The target is a carrier domain-containing protein from Gemmatimonadota.

Target sequence: MSGAHVVLSRAALLSELLAWLNQRFAPDGPSIRADTPLFASGLLDSLRILELIAWTERAIGREIPDAAIRMDNFATPARIAELFATEDRHALR

Starting nanobody, numbered sequentially along the chain: QVQLQESGGGLVQAGGSLRLSCAASGNTSGIYLMGWYRQAPGKEREFVAAITRSGYAAYADSVKGRFTISRDNAKNTVYLQMNSLKPEDTAVYYCASLEPDYWGQGTQVTVSS

Everything said here about structures and binding comes from computational prediction rather than measurement.

## Step 1: Y32W, S54L, E99A

In the binder's CDR1, Tyr32 lies against target Ala54, Glu57 and Arg58. Ser54 in CDR2 only grazes the target, while Glu99 in CDR3 meets target Trp55 and forms a salt bridge with Arg58. The three edits are predicted to impair binding severely and are discarded. No reliable binding arrangement emerges, so the loss cannot be traced to any one edit.

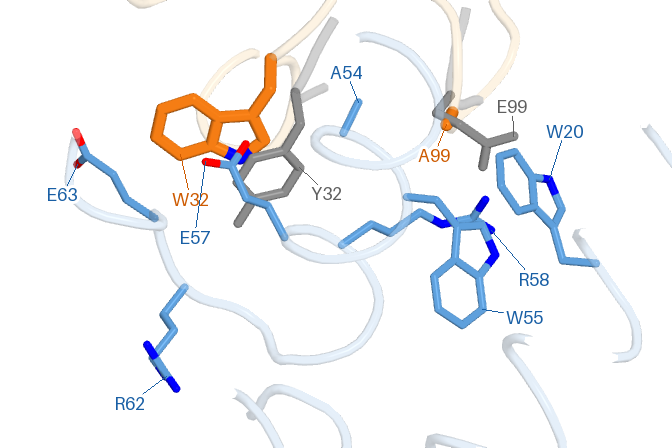
Y32W and E99A near target Trp55, Glu57 and Arg58, with old side chains gray, new ones orange and target residues blue. Each close-up shows one of several predicted models, with close polar atoms joined by dashes; the text follows the consensus of the predictions, so the two can differ.

## Step 2: L33I, Y56F, E99T

Binder Leu33 rests on target Leu50, Glu51 and Ala54, Tyr56 in CDR2 on target Asp66 and Ile69, and Glu99 pairs with target Arg58. Predicted binding is about the same after these edits, so the parent sequence, the best design so far, stays. Ile33 keeps the leucine's partners, Phe56 trades Asp66 for target Ile53, and Thr99 makes a backbone hydrogen bond to Arg58. Gains and losses may simply cancel.

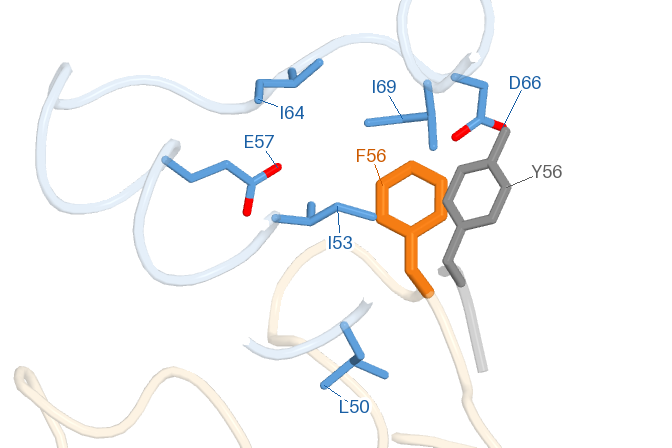
Y56F with target Ile53, Asp66 and Ile69.

## Step 3: G30E, T52I, Y59Q

Binder Gly30 in CDR1 brushes target Arg58. In CDR2, Thr52 sits on target Leu50 and Tyr59 skims Ser46. The variant is superior by the score and becomes the parent sequence. Glu30 forms a salt bridge with Arg58, Ile52 reaches both Leu50 and Ile53, and Gln59 makes no lasting contact. Charge pairing and a better match to two nonpolar helix residues are both plausible causes, but neither is isolated.

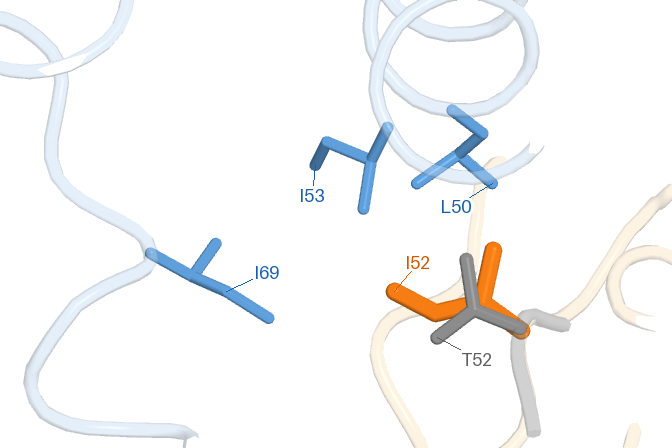
T52I with target Leu50, Ile53 and Ile69.

## Step 4: A58I

The binder's Ala58, in CDR2, fits against target Ser46 and Leu50. Isoleucine here is predicted to weaken binding and is not kept. It retains both contacts and adds target Leu47, so the contacts alone do not explain the result. Its bulk may be hard to accommodate so close to the helix.

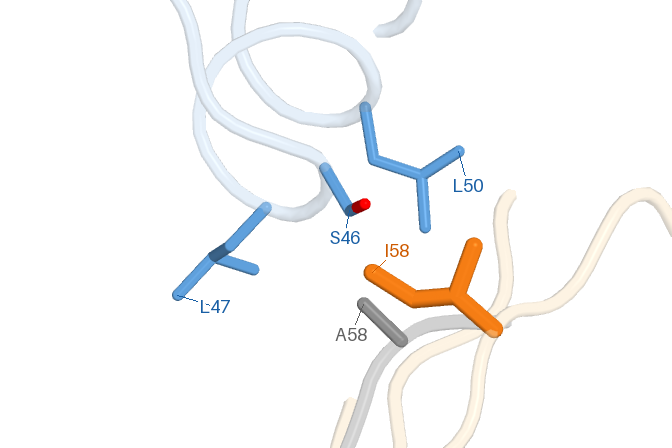
A58I with target Ser46, Leu47 and Leu50.

## Step 5: A58T

Threonine now replaces the same alanine beside target Ser46 and Leu50. The score is essentially unchanged, and Ala58 stays. Thr58 adds a hydrogen bond to Ser46, but binder Glu30 loses its salt bridge and Glu99 comes near the like-charged target Glu51. These costs may offset the new bond.

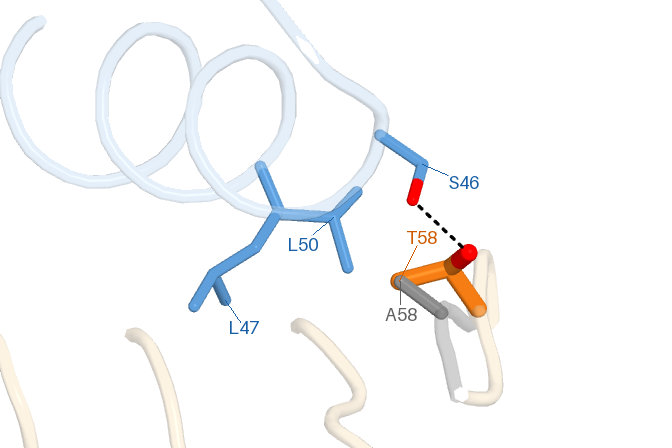
A58T with target Ser46, Leu47 and Leu50.

## Step 6: Y32W, E99D

Binder Tyr32 covers target Ala54, Glu57 and Arg58, and Glu99 now leans on target Trp20. The pair leaves the predicted stability of the complex about level and is not adopted. Trp32 extends onto target Gly61, Arg62 and Glu63, and Asp99 hydrogen-bonds to Trp20 and, through the backbone, to Arg58, while the salt bridge from binder Glu30 disappears. Tryptophan can apparently fit, so it is unlikely to explain step 1 alone.

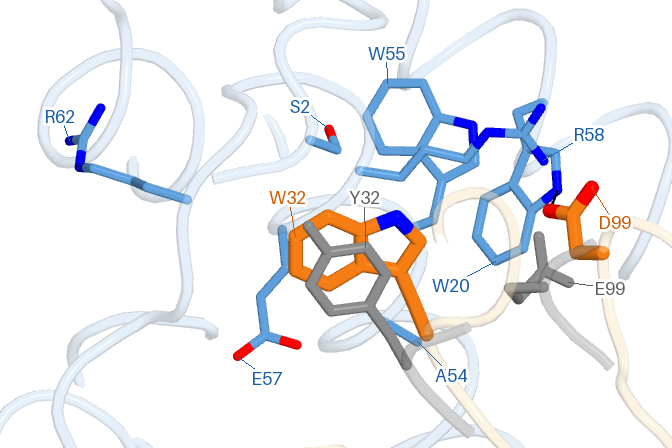
Y32W and E99D with target Trp20, Ala54, Glu57, Arg58 and Arg62.

## Step 7: S54N

Binder Ser54 makes only glancing contact with target Asp66 and Ile69. Asparagine has no clear effect on predicted binding, and the serine remains. Asn54 hydrogen-bonds to the backbone of target Ile64, a bond that may do little more than replace one to water.

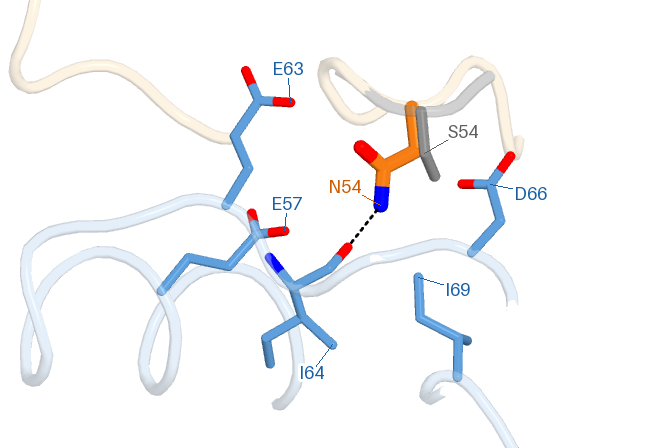
S54N with target Ile64, Asp66 and Ile69.

## Step 8: Y32V, I52A

Binder Tyr32 spans target Ala54, Glu57 and Arg58, and Ile52 covers target Leu50 and Ile53. Shrinking both is predicted to destabilize the complex greatly, and the edits are dropped. The binder finds no dependable placement, probably because two packing surfaces are cut back at once.

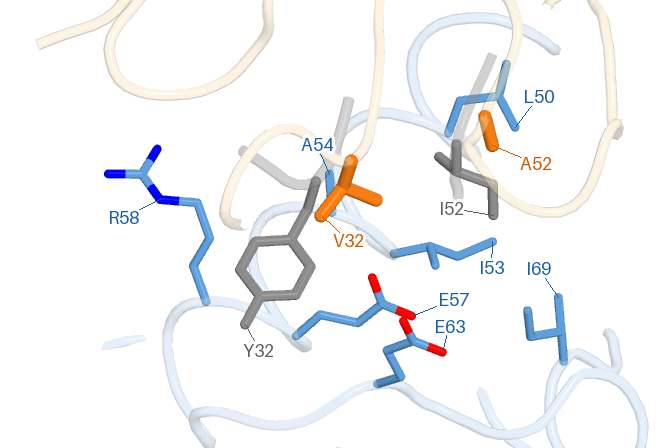
Y32V and I52A with target Leu50, Ile53, Ala54, Glu57 and Arg58.

## Step 9: L33W, E99F

Binder Leu33 touches target Leu50 and Glu51, and Glu99 touches Trp20. With aromatic residues at both positions, the design is far inferior by the score and is set aside. Trp33 meets target Leu50 and Ala54, while Phe99 spreads over Trp20, Ala54, Trp55 and Arg58. These ample contacts do not account for the decline, though two large rings may force a less favorable fit.

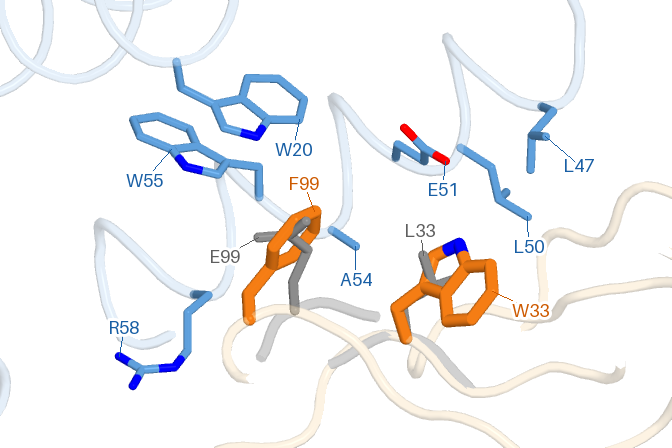
L33W and E99F with target Trp20, Leu50, Ala54, Trp55 and Arg58, the old binder overlaid on the new pose.

## Step 10: L98G

Leu98, in the binder's CDR3, rests on target Leu47. Removing its side chain is predicted to strengthen binding, and Gly98 enters the parent sequence. The glycine has no persistent contact, but the binder gains elsewhere: Tyr32 reaches target Arg62, Tyr56 hydrogen-bonds to Asp66, and Glu99 makes a backbone hydrogen bond to Arg24. Binder Glu30 loses its salt bridge, and Leu33 leaves target Leu50. Less bulk or greater backbone freedom probably lets the loops settle more favorably.

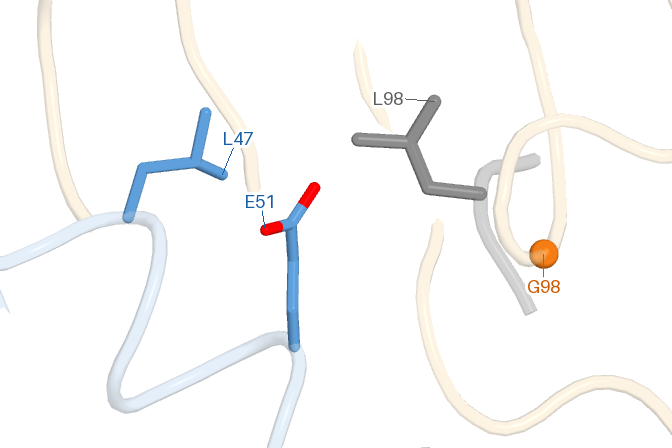
L98G with target Leu47 and Glu51.

## Step 11: I52R, Y56V

Binder Ile52 lies on target Leu50 and Ile53, while Tyr56 contacts Ile69 and hydrogen-bonds to Asp66. A large loss of binding is predicted for these edits, so neither is retained. Arg52 forms salt bridges with target Glu57 and Asp66 but gives up Ile53, and Val56 scarcely reaches Asp66. The new charge pairs seem unable to repay the lost nonpolar and aromatic packing.

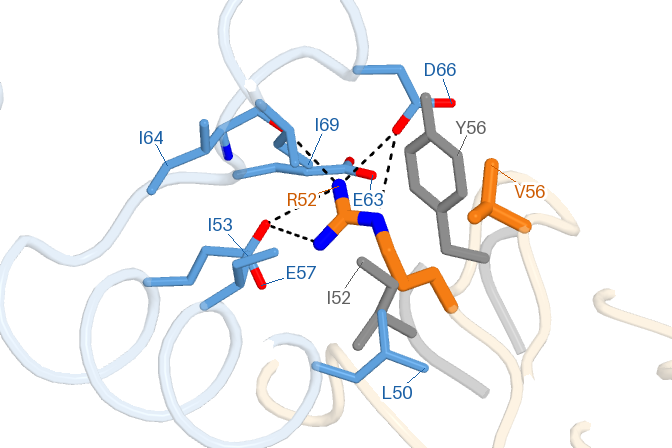
I52R and Y56V with target Leu50, Ile53, Glu57, Asp66 and Ile69.

## Step 12: I31T, E99S

Binder Ile31 in CDR1 has no regular partner, whereas Glu99 hydrogen-bonds to target Trp20 and, through the backbone, to Arg24. The variant scores about level with the parent sequence, which stands. Thr31 also stays clear of the target, and Ser99 keeps only the backbone bond. Binder Glu30 replaces Asp101 in pairing with target Arg58. The glutamate at 99 appears dispensable here.

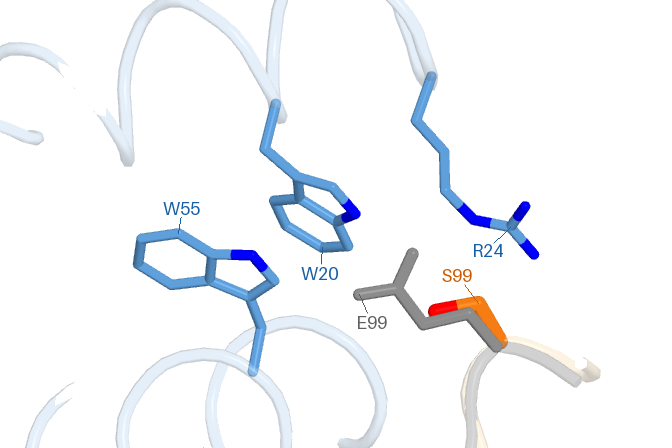
E99S with target Trp20, Arg24 and Trp55.

## Step 13: G98L, E99D

Binder Gly98 makes no steady contact, and its neighbor Glu99 engages target Trp20 and Arg24. Restoring leucine while shortening the acid is predicted to impair binding, so both edits are rejected. Leu98 only brushes the target, and Asp99 keeps just the hydrogen bond to Trp20. Two gains from step 10 vanish, binder Tyr32 with target Arg62 and Tyr56's bond to Asp66, which makes leucine the likelier cause.

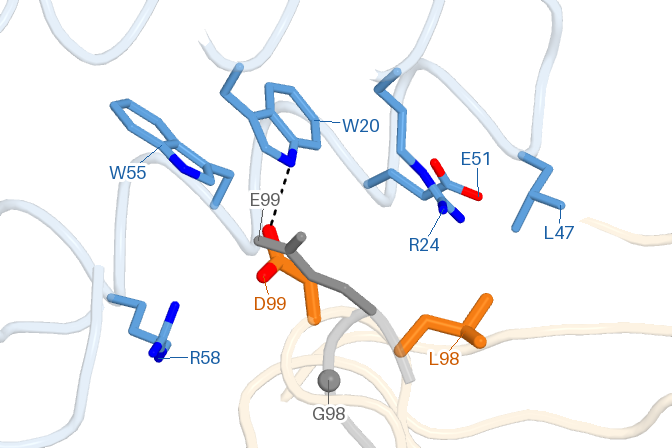
G98L and E99D with target Trp20, Arg24, Leu47 and Glu51.

## Step 14: S54T, Q59Y

Binder Ser54 lightly touches target Glu63 and Ile69, while Gln59 has no consistent contact. Together the edits are predicted to stabilize the complex, and both are carried forward, returning position 59 to its original tyrosine. Thr54 packs against Glu63 and Ile69, and Tyr59 remains off the interface. Binder Ala58 also gains target Leu47, and Glu99 forms a salt bridge with Arg24. Threonine's extra methyl group may fill a small gap, although its effect is not separated from the tyrosine's.

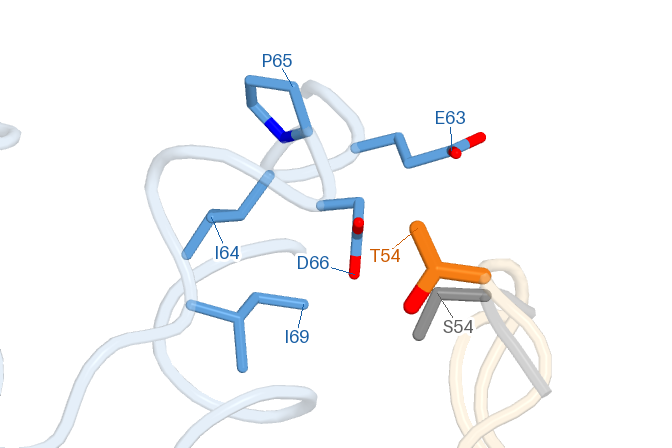
S54T with target Glu63, Ile64 and Ile69.

## Step 15: E30R, Y32R, R53K

Binder Glu30 grazes target Gly3 and Arg58. Tyr32 lies across target Ala54, Glu57, Arg58 and Arg62, hydrogen-bonding to the Arg62 backbone, and binder Arg53 pairs with Glu63. Predicted binding weakens sharply, and the parent sequence is kept. Arg30 finds no partner, while Lys53 preserves the salt bridge. Arg32 pairs with Glu57 and Glu63 but abandons both target arginines, suggesting that ring packing serves this mixed-charge patch better than added positive charge.

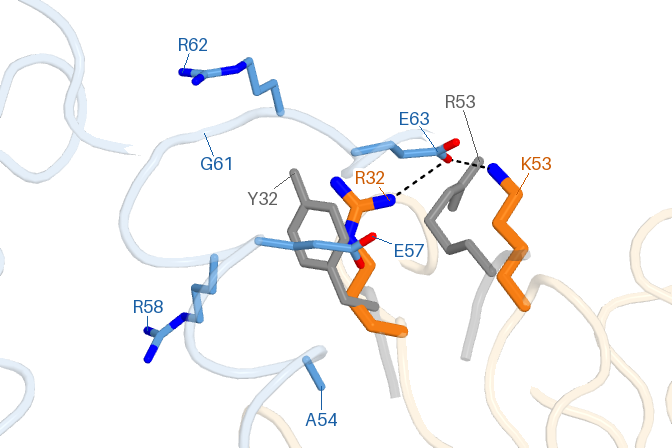
Y32R and R53K with target Glu57, Arg58, Arg62 and Glu63.

## Step 16: N27Q, Y56H

Binder Asn27 in CDR1 has no stable contact, and Tyr56 engages target Asp66 and Ile69. This variant is inferior by the score and goes no further. Gln27 is likewise unengaged. His56 keeps the tyrosine's contacts and adds a hydrogen bond to the target Ile64 backbone, but binder Tyr32 loses its hold on target Arg62. The smaller ring may shift the binder at the expense of CDR1.

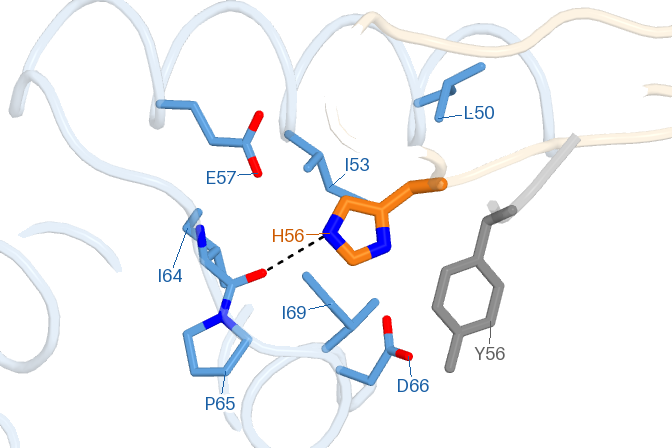
Y56H with target Ile64, Asp66 and Ile69.

## Step 17: E30H, Y32E, Y56L

Binder Glu30 sits at the edge of the interface, Tyr32 stretches from target Ala54 to Arg62, and Tyr56 bonds to target Asp66. The edits are predicted to destabilize the complex markedly and are discarded. His30 makes no lasting contact, Glu32 sits near the like-charged target Glu57, and Leu56 exchanges Asp66 and Ile69 for Leu50. Repulsion and the loss of both rings probably contribute.

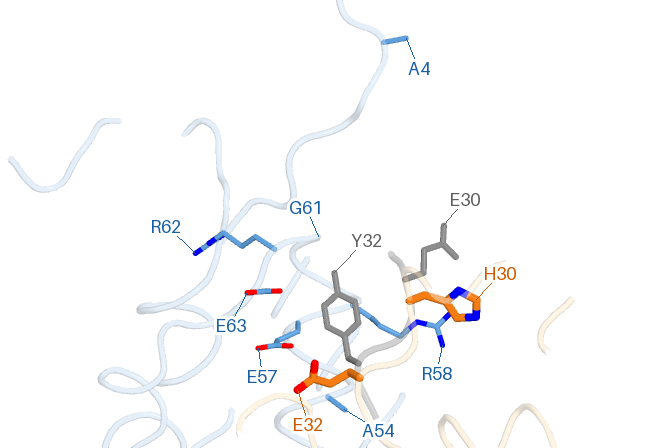
E30H and Y32E with target Ala54, Glu57, Arg58 and Arg62.

## Step 18: Y32F, I51F

Binder Tyr32 packs on the target helix and bonds to the Arg62 backbone, while Ile51 in CDR2 hardly reaches target Leu50. The double edit is predicted to impair binding severely, leaving the parent sequence in place. No trustworthy complex is obtained. Losing the tyrosine hydroxyl could matter, as could distortion of CDR2 by the larger Phe51.

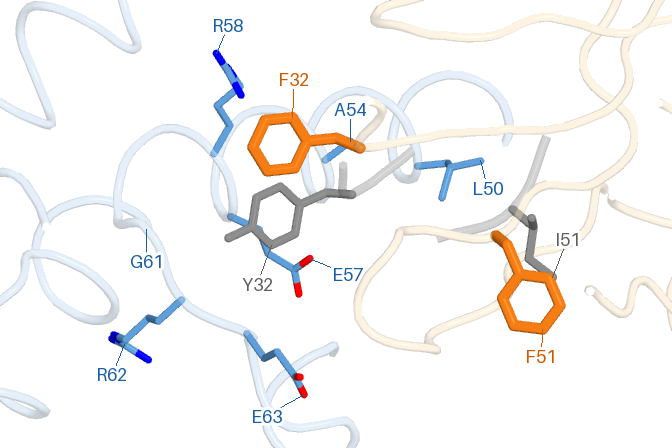
Y32F and I51F with target Leu50, Ala54, Glu57, Arg58 and Arg62.

## The final design

The best design comes from step 14 and differs from the start by G30E, T52I, S54T and L98G. It is far superior by the score, and its interface is predicted with confidence.

Final sequence: QVQLQESGGGLVQAGGSLRLSCAASGNTSEIYLMGWYRQAPGKEREFVAAIIRTGYAAYADSVKGRFTISRDNAKNTVYLQMNSLKPEDTAVYYCASGEPDYWGQGTQVTVSS

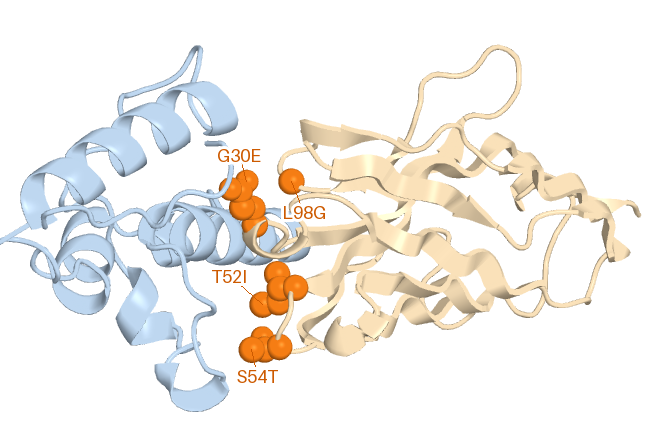
The final complex, with the target pale blue, the binder pale orange and side chains that differ from the start as orange spheres.

## What the target wants from a binder

The predictions favor nonpolar packing along the target's helical face: binder Phe47 on Leu47, Ile52 on Leu50 and Ile53, and Leu33 on Glu51 and Ala54. Two binder tyrosines combine packing with hydrogen bonds, Tyr32 at target Ala54, Glu57, Arg58 and Arg62, and Tyr56 at Asp66 and Ile69. The only replacements seen without a predicted loss are also aromatic, tryptophan at 32 and phenylalanine at 56, each alongside other edits.

Small side chains are favored nearby in the binder: alanine or threonine at 58, threonine at 54 and glycine at 98. Salt bridges join binder Arg53 to target Glu63, Glu99 to Arg24, and Asp101 to Arg58, although position 99 appears to tolerate smaller polar residues.

The predictions argue against bulky aliphatic residues at 58 and 98 and, less certainly because the edits came in groups, against charge at 32 or 52, shrinking those two side chains, or large rings at 33 and 99 together. Extra contacts alone are a poor guide to predicted binding, and removing a side chain can help when the rest of the interface then fits better.